# Reading the interface of a minibinder for 4-oxalocrotonate tautomerase

The target is 4-oxalocrotonate tautomerase from Pseudomonadota: MPFIDVKVAGRPLEPQQVAHLQKGVTALMAEVLGKVGPLVGVLVEQVPLAAWSVGGEPVRRVAQVDAIVSAGTNTPEQKARFIAETAQLLRSVLGPELSEICYVVVHEVPKDSWGYDGLTQARRAQEAARR

The starting design is an 89-residue minibinder: MRRRKLSKEEQRAKVKELLDELQREIEANGGELDEEAAKAVFEEAFVDHGINVYIFYYFLHRKFPLDVIIIFDKLFDEALARGERYPYQ

Backbone model:
Amino acid sequence: MPFIDVKVAGRPLEPQQVAHLQKGVTALMAEVLGKVGPLVGVLVEQVPLAAWSVGGEPVRRVAQVDAIVSAGTNTPEQKARFIAETAQLLRSVLGPELSEICYVVVHEVPKDSWGYDGLTQARRAQEAARR
Amino acid sequence: MRRRKLSKEEQRAKVKELLDELQREIEANGGELDEEAAKAVFEEAFVDHGINVYIFYYFLHRKFPLDVIIIFDKLFDEALARGERYPYQ
Repeated sequence: MPFIDVKVAGRPLEPQQVAHLQKGVTALMAEVLGKVGPLVGVLVEQVPLAAWSVGGEPVRRVAQVDAIVSAGTNTPEQKARFIAETAQLLRSVLGPELSEICYVVVHEVPKDSWGYDGLTQARRAQEAARR
Repeated sequence: MRRRKLSKEEQRAKVKELLDELQREIEANGGELDEEAAKAVFEEAFVDHGINVYIFYYFLHRKFPLDVIIIFDKLFDEALARGERYPYQ
């Protein structure tokens, strides 16, 4: 049940661009990483461009994606696809001015170190296995 | 009326087919999406075949620019407002 933070700087996003990122990343989590789409949380953060640099220099458009998933639930091939296809999505929504130096990170977290609605992912996996 | 549920692989193939046809229709219409064509694709995917929402959107985002995607967002929002629900899996 992943959570994704999408940070974007540059020209302010229109509401439909925000929705496009949210739906696009959710579809990638479900189709590429095999996650339960309705449980995918996405936050799109628009941050001041002046707070961001690449190589110590200003940029015109930049983004970062931090995806949290449970450790041991994805193959290296799935993660490579997710990284590549998320970069394609970012470019398609944010345009050609998007910096090449935009990181997509898959954070693999031990199941007992995160959760939602008060239960760890380890507890949720344990409950699913009892069925 | 409702067809037998497609496997996920069959759904992926169906979506690719529908979106390839939609692309050809856009090209034949001078690069402009006809909203009735989009509505027909939406109905065939979700009403006729019960396609998973995330499979549909995965291929939609890979193939089309934002202005096409927005029309499908509108169609989906209208369906939800009518109380229609489609499988998420």

All structures and binding effects here are computed estimates that experiments would have to confirm.

The site is mostly helical. Its centre runs along target residues His20, Lys23, Gly24, Ala27, Leu28 and Glu31, where small and nonpolar side chains sit among polar ones. A second target helix adds Arg81, Glu85 and Gln88.

The binder meets this surface with Tyr54, Tyr57, Tyr58, His61 and Arg62 from its third helix, and Leu66, Ile69, Ile70 and Asp73 from its fourth. Each variant is made from, and compared with, the best design so far, called the incumbent.

## Pro87Phe

What happens when a binder loop proline becomes phenylalanine? Predicted affinity stays about the same. Neither residue has a lasting contact with the target, and although the neighbouring Tyr88 loses its packing against target Pro38, there is no evident cost. The starting design remains the incumbent.

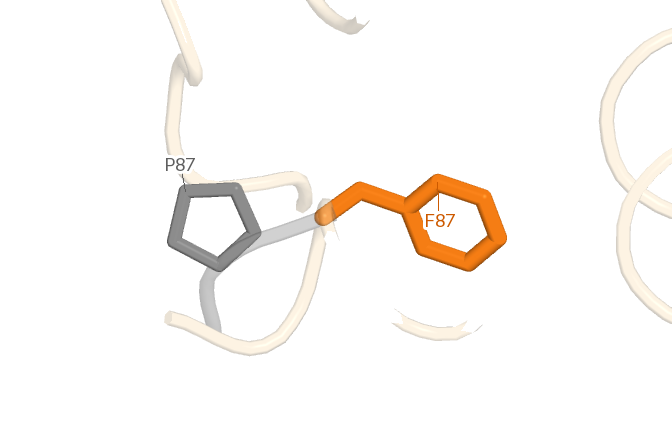
Pro87Phe, with no target residue near enough to draw; close-ups show the old side chain in gray, the new in orange and target residues in blue. Each close-up shows one of several predicted models, with close polar atoms joined by dashes; the discussion ignores those that don't recur across predictions.

## Phe59His

Does a more polar ring at position 59 of the third helix matter? It makes little difference to predicted affinity, and Phe59 stays. Both rings only graze target Glu31, so the interface has little to gain or lose.

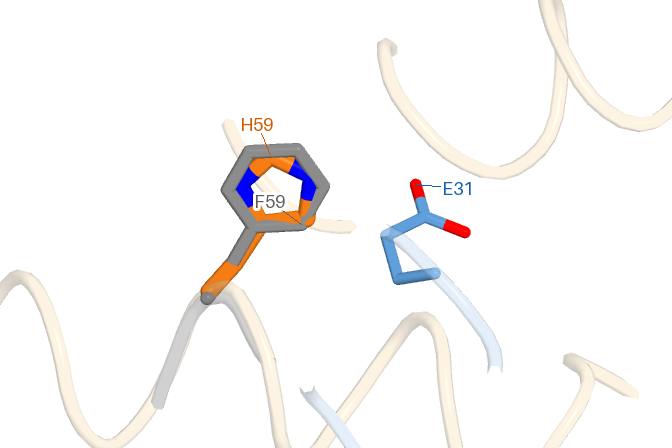
Phe59His beside target Glu31.

## His61Met

How does methionine compare with histidine at position 61, on the same helix? Predicted affinity increases sharply. His61 hydrogen-bonds to target His20 and packs against target His20, Gly24 and Leu89. Met61 gives up the hydrogen bond, keeps the packing at His20 and Gly24, and reaches target Leu28 in place of Leu89.

Binder Tyr57 now takes up a hydrogen bond to target His20 and settles against both it and Gly24, while binder Ile69 loses its His20 contact. A flexible, nonpolar side chain probably suits the surface around Gly24 and Leu28 better, and may also let the tyrosine fit more closely. His61Met is carried forward.

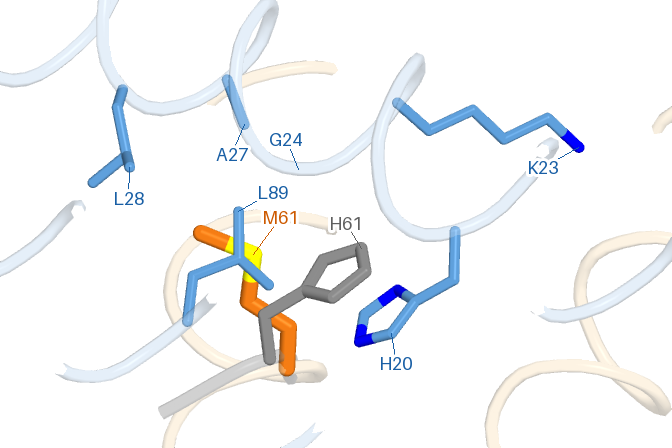
His61Met among target His20, Lys23, Gly24, Ala27, Leu28 and Leu89.

## Tyr57Ser

Can serine, which also carries a hydroxyl, stand in for binder Tyr57? Predicted affinity decreases. The tyrosine spans target His20, Lys23, Gly24 and Ala27 and hydrogen-bonds to His20, whereas serine just brushes Ala27. Binder Met61 also loses its His20 contact, though Ile69 regains its own. Serine appears too short to cover this stretch.

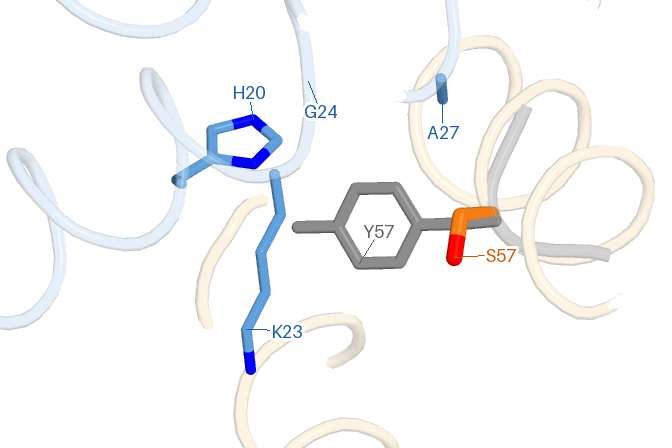
Tyr57Ser facing target His20, Lys23, Gly24 and Ala27.

## Arg85Asn

What does removing a positive charge from the binder's terminal loop do? Predicted affinity is essentially unchanged. Neither arginine nor asparagine engages the target consistently here, and the incumbent keeps Arg85.

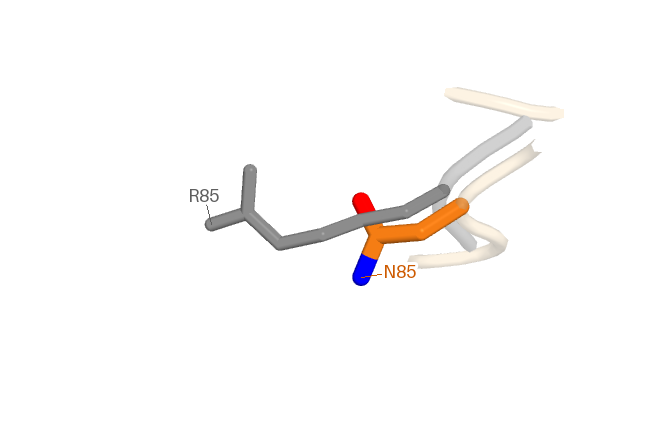
Arg85Asn, with no target residue close enough to show.

## Leu66Arg

How does arginine fare in place of Leu66 on the binder's fourth helix? There is a large decrease in predicted affinity. Leucine rests against target His20, while arginine only skims target Glu14, Gln16, Gln17 and His20, forming no salt bridge with the glutamate. Binder Tyr57 also loses its hydrogen bond and its packing against target His20 and Gly24, suggesting that the leucine helps organise its neighbours.

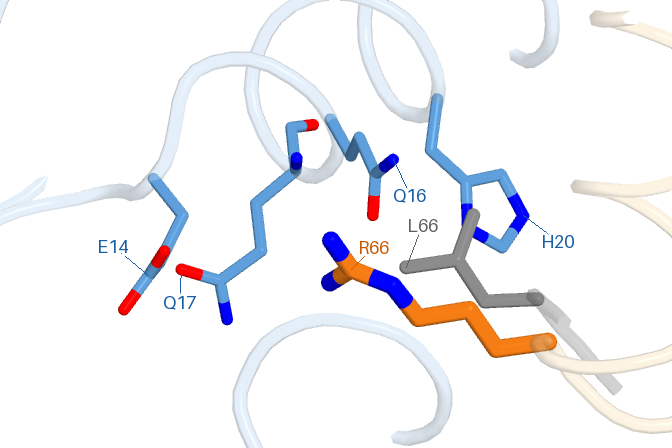
Leu66Arg near target Glu14, Gln16, Gln17 and His20.

## Tyr58Gly

What if Tyr58, on the binder's third helix, becomes glycine? Predicted affinity decreases steeply. This tyrosine bridges two target helices, lying against Leu28, Glu31, Val32 and Glu85 and hydrogen-bonding to Arg81 and Glu85. The glycine variant cannot be placed reliably on the target, so its contacts are unknown. Losing that bridge is a likely cause, and glycine may loosen the helix too.

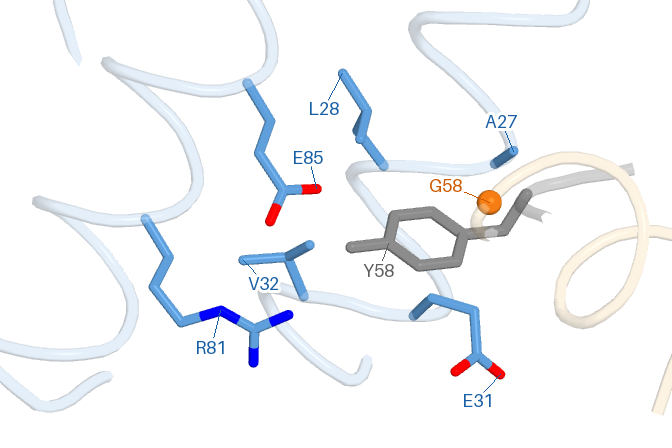
Tyr58Gly with target Ala27, Leu28, Glu31, Val32, Arg81 and Glu85.

## Tyr54Val

Does valine suit position 54, one helical turn earlier? The change decreases predicted affinity. Tyr54 covers target Thr26, Ala27, Ala30, Gly37 and Pro38, but valine reaches only the alanines. Nearby contacts reshuffle, with binder Tyr58 replacing Tyr57 at target Ala27 and binder Ile69 replacing Met61 at target His20. A broad ring seems to cover this patch of small residues better than a compact branch.

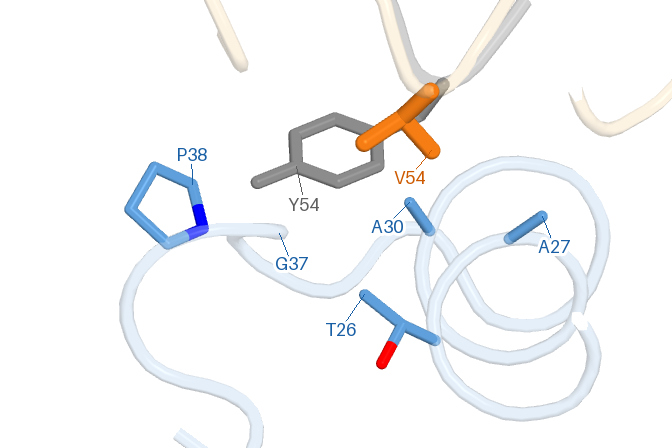
Tyr54Val against target Thr26, Ala27, Ala30, Gly37 and Pro38.

## Leu75Tyr

What comes of replacing Leu75 on the binder's fourth helix with tyrosine? Predicted affinity increases. Neither side chain has a persistent target contact, so the effect is presumably indirect.

Along the same helix, Ile69 returns to target His20 and Asp77 gains a salt bridge to target Lys23. Binder Asp73 stops packing against that lysine but keeps its salt bridge. The larger ring may adjust how the helix presents these residues. Leu75Tyr joins His61Met in the incumbent.

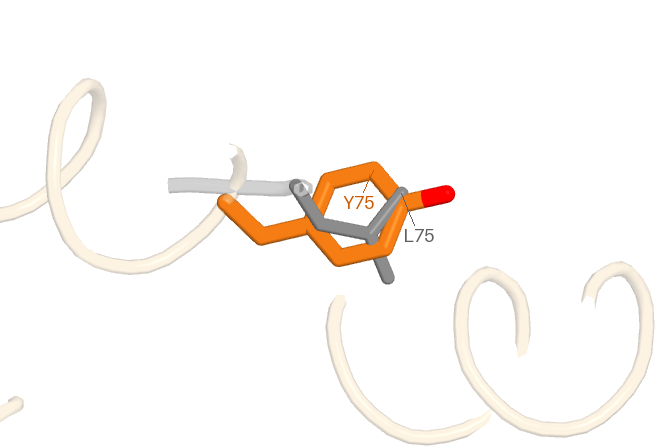
Leu75Tyr, with no target residue within drawing range.

## Tyr86Phe

Does the hydroxyl of Tyr86, in the binder's terminal loop, make a difference? Without it, predicted affinity decreases greatly. In the incumbent, Tyr86 lies against target Val36 and Leu39, whereas phenylalanine holds no stable contact. The salt bridge from binder Asp77 to target Lys23 also goes, as does the packing of binder Arg12 against target Glu31, though binder Asp73 packs against Lys23 again.

The hydroxyl may help position the loop. It shows no hydrogen bond to the target, so its exact role is uncertain.

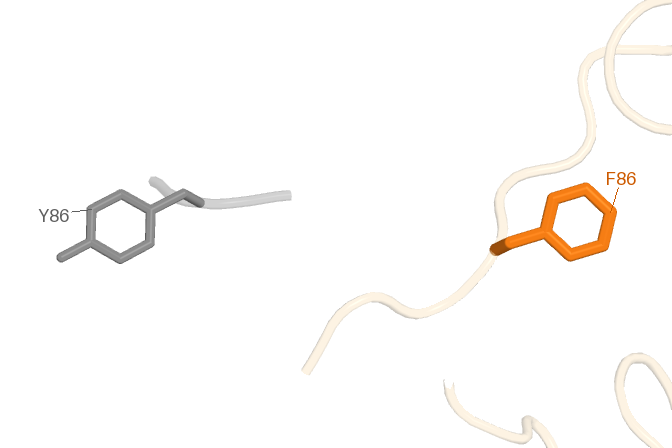
Tyr86Phe, with the old binder laid onto the new pose and no target residue near enough to draw.

## Gln89Asp

How about aspartate as the binder's C-terminal residue? Predicted affinity holds roughly level, and Gln89 is retained. The glutamine's contact with target Ala128 disappears, along with that between binder Leu66 and target Gln17. Both seem dispensable.

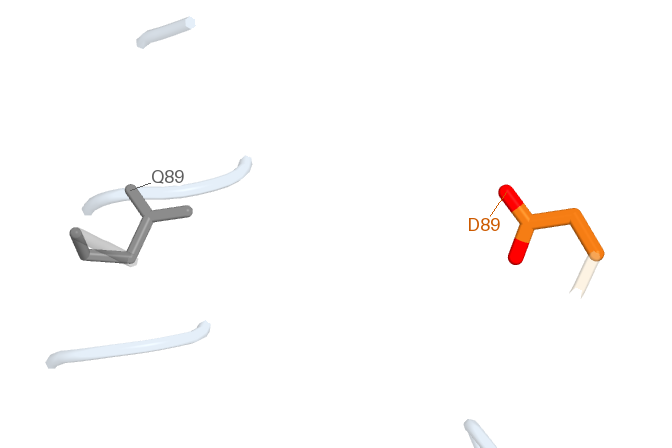
Gln89Asp, with the old binder overlaid on the new pose and no target residue in range.

## Ile70Glu

What does glutamate do in place of Ile70 on the binder's fourth helix? It decreases predicted affinity. Isoleucine packs against target Gln16, while glutamate leans on target His20, from which binder Tyr57 and Met61 lose their packing. The charged side chain may disturb the arrangement around that histidine.

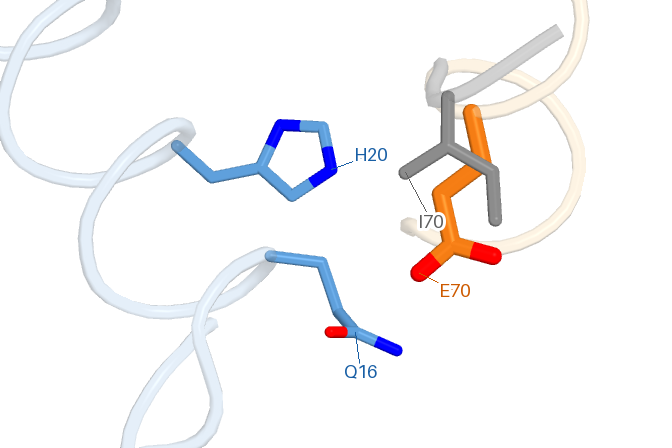
Ile70Glu beside target Gln16 and His20.

## Tyr57Gly

And if binder position 57 has no side chain at all? A sharp decrease in predicted affinity follows. Glycine scarcely reaches target Ala27, giving up the hydrogen bond to target His20 and the packing along that helix. A new contact between binder Tyr88 and target Leu39 does not compensate. As with serine, lost coverage is the likely explanation.

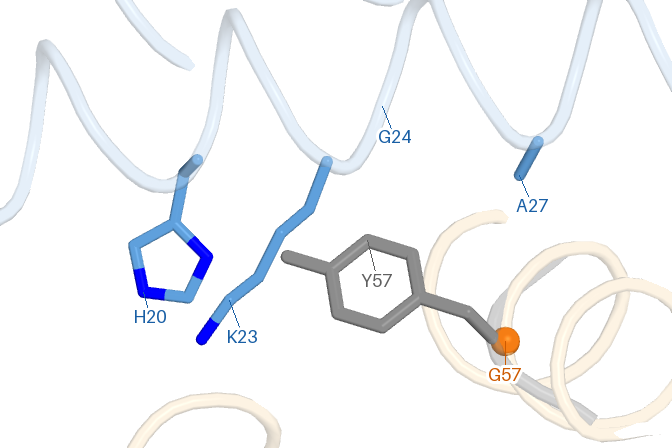
Tyr57Gly opposite target His20, Lys23, Gly24 and Ala27.

## Tyr58Asp

Is aspartate a match for binder position 58? Predicted affinity decreases dramatically, and no dependable binding geometry emerges. Aspartate could in principle pair with target Arg81, but the tyrosine's site also includes acidic Glu31 and Glu85 and nonpolar Leu28 and Val32. Charge repulsion may contribute, though the glycine result suggests that losing the tyrosine is damaging enough.

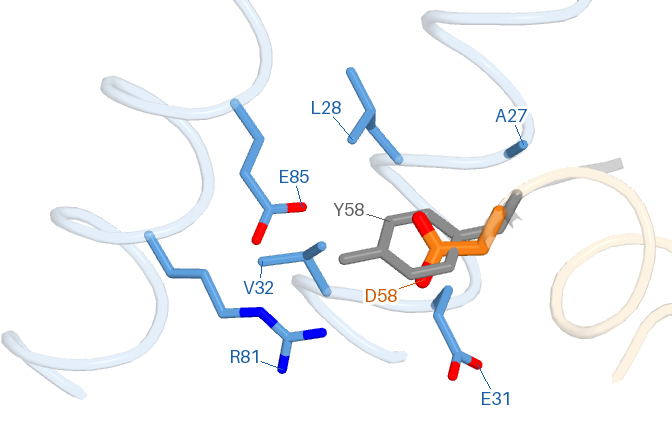
Tyr58Asp laid onto the earlier design's pose, with target Ala27, Leu28, Glu31, Val32, Arg81 and Glu85.

## Tyr57Leu

Can a sizeable nonpolar side chain take over from binder Tyr57? With leucine, predicted affinity decreases steeply. It makes only glancing contact with target Ala27. Binder Met61 trades target Leu28 for Lys23, and binder Asp73 picks up a hydrogen bond to target His20 without making up the loss. Together, serine, glycine and leucine suggest that this position needs tyrosine's reach, ring or hydrogen bond, without separating the three.

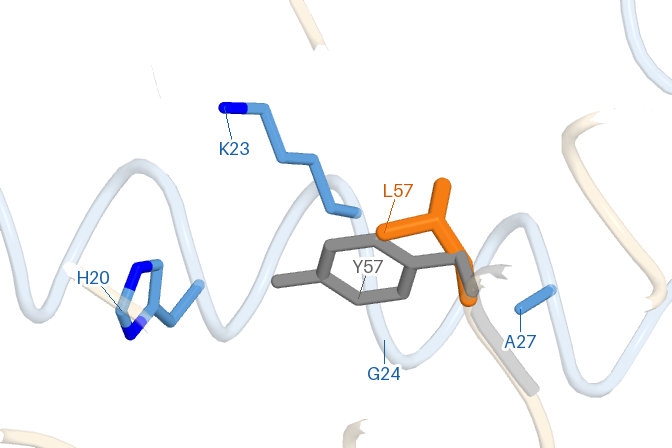
Tyr57Leu alongside target His20, Lys23, Gly24 and Ala27.

## Leu66Gln

How does uncharged, polar glutamine behave at binder position 66? Predicted affinity decreases. Glutamine keeps leucine's contact with target His20 but not with Gln17. Binder Tyr57 loses its hydrogen bond and its contact with target Gly24, and binder Met61 comes away from His20. Arginine also unsettles Tyr57, so nonpolar packing here plausibly supports the centre of the interface.

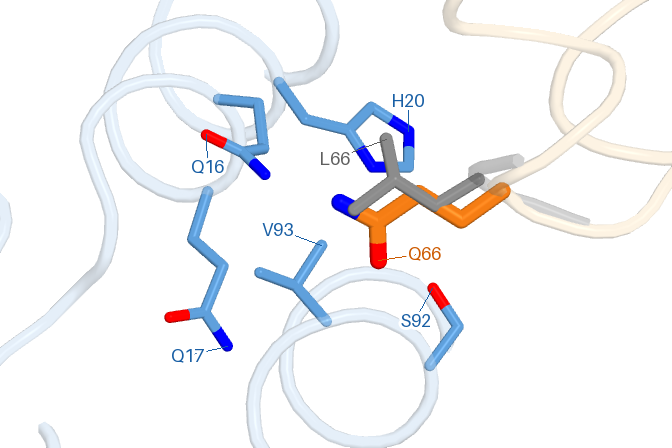
Leu66Gln among target Gln16, Gln17, His20, Ser92 and Val93.

## Ile69His

What follows when Ile69, on the binder's fourth helix, becomes histidine? Predicted affinity decreases by a wide margin. His69 preserves the packing against target His20 and even adds a hydrogen bond to it. However, binder Tyr57, Met61 and Leu66 lose contact with target Gly24, His20 and Gln17, respectively. The new bond appears to be worth less than the packing it disrupts.

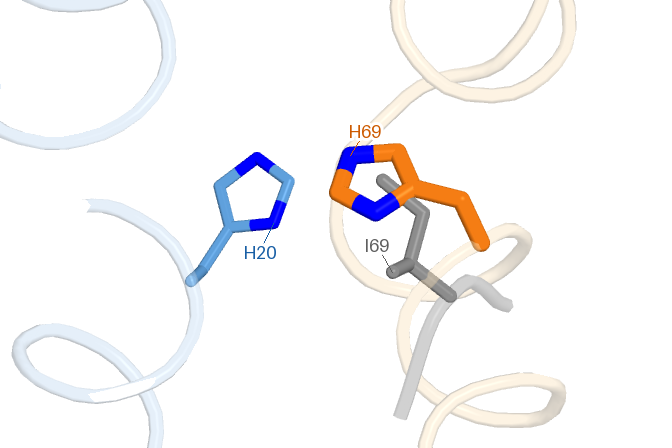
Ile69His next to target His20.

## Phe76Ala

Does it matter if Phe76, further along that helix, shrinks to alanine? The result is a large decrease in predicted affinity. Phenylalanine only brushes target Lys23, and alanine has no lasting contact, yet the binder shifts on the target. Binder Tyr57 loses both its packing and its hydrogen bond at target His20, and binder Arg12 no longer packs against target Glu31. The ring probably supports the binder's own shape.

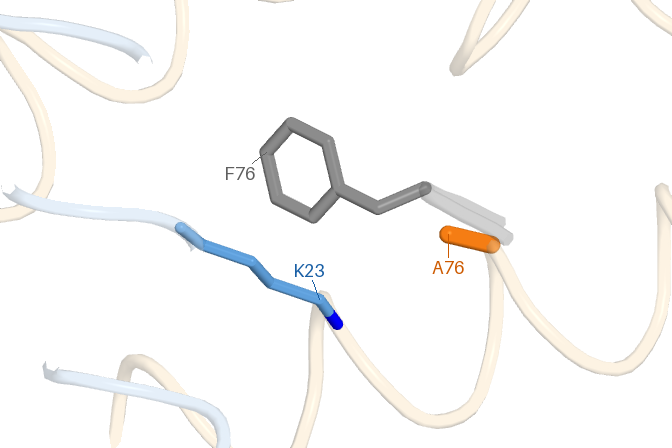
Phe76Ala near target Lys23.

## Arg85Tyr

What about an aromatic ring at position 85 of the binder's loop? Predicted affinity barely moves. Like arginine and asparagine, tyrosine forms no sustained contact with the target, and the incumbent stands.

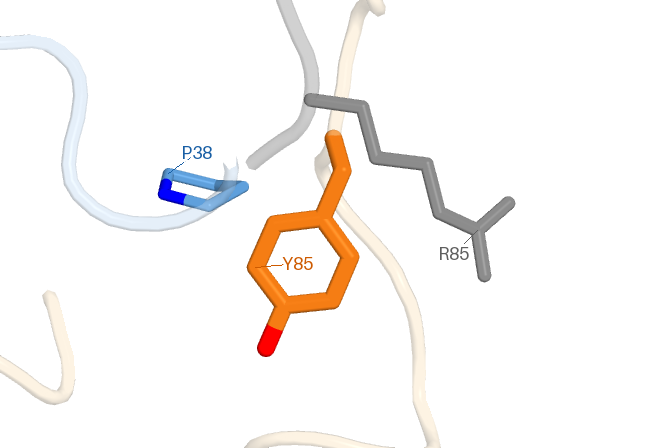
Arg85Tyr with target Pro38.

## His61Met + Leu75Tyr

The best design overall carries His61Met + Leu75Tyr: MRRRKLSKEEQRAKVKELLDELQREIEANGGELDEEAAKAVFEEAFVDHGINVYIFYYFLMRKFPLDVIIIFDKYFDEALARGERYPYQ

Its predicted affinity is far higher than that of the starting design, and its interface is modelled with confidence.

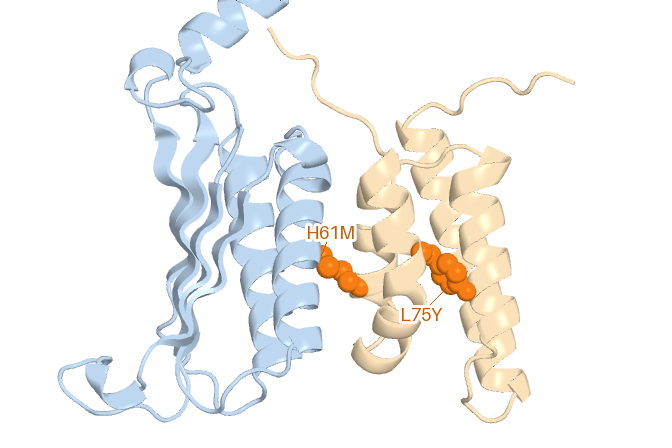
The final complex, with the target in pale blue, the binder in pale orange and the side chains from His61Met + Leu75Tyr as orange spheres.

## What this target wants from a binder

The predictions favor a helix that lays tyrosines across the site. Binder Tyr54 covers the patch around target Ala30 and Pro38, binder Tyr57 stretches from target His20 to Ala27, and binder Tyr58 combines nonpolar packing with hydrogen bonds to target Arg81 and Glu85. Beside them, position 61 does much better with flexible, nonpolar methionine than with histidine.

Around target Gln16, Gln17 and His20, the preference is for the binder's aliphatic Leu66, Ile69 and Ile70. Salt bridges flank this core, joining binder Arg12 to target Glu31, binder Arg62 to target Glu85, and binder Asp73 and Asp77 to target Lys23, although no variant tests them directly. The models also favor binder Tyr75 and Phe76, apparently as structural support, and Tyr86 against target Val36 and Leu39. The changes tried at binder positions 59, 85, 87 and 89 make little difference.

To preserve predicted affinity, avoid shrinking the interface tyrosines, removing the hydroxyl of binder Tyr86, or trading the nonpolar packing around target His20 for polar side chains, even ones that offer a hydrogen bond. Be wary, too, of trimming a large residue simply because it has little contact with the target.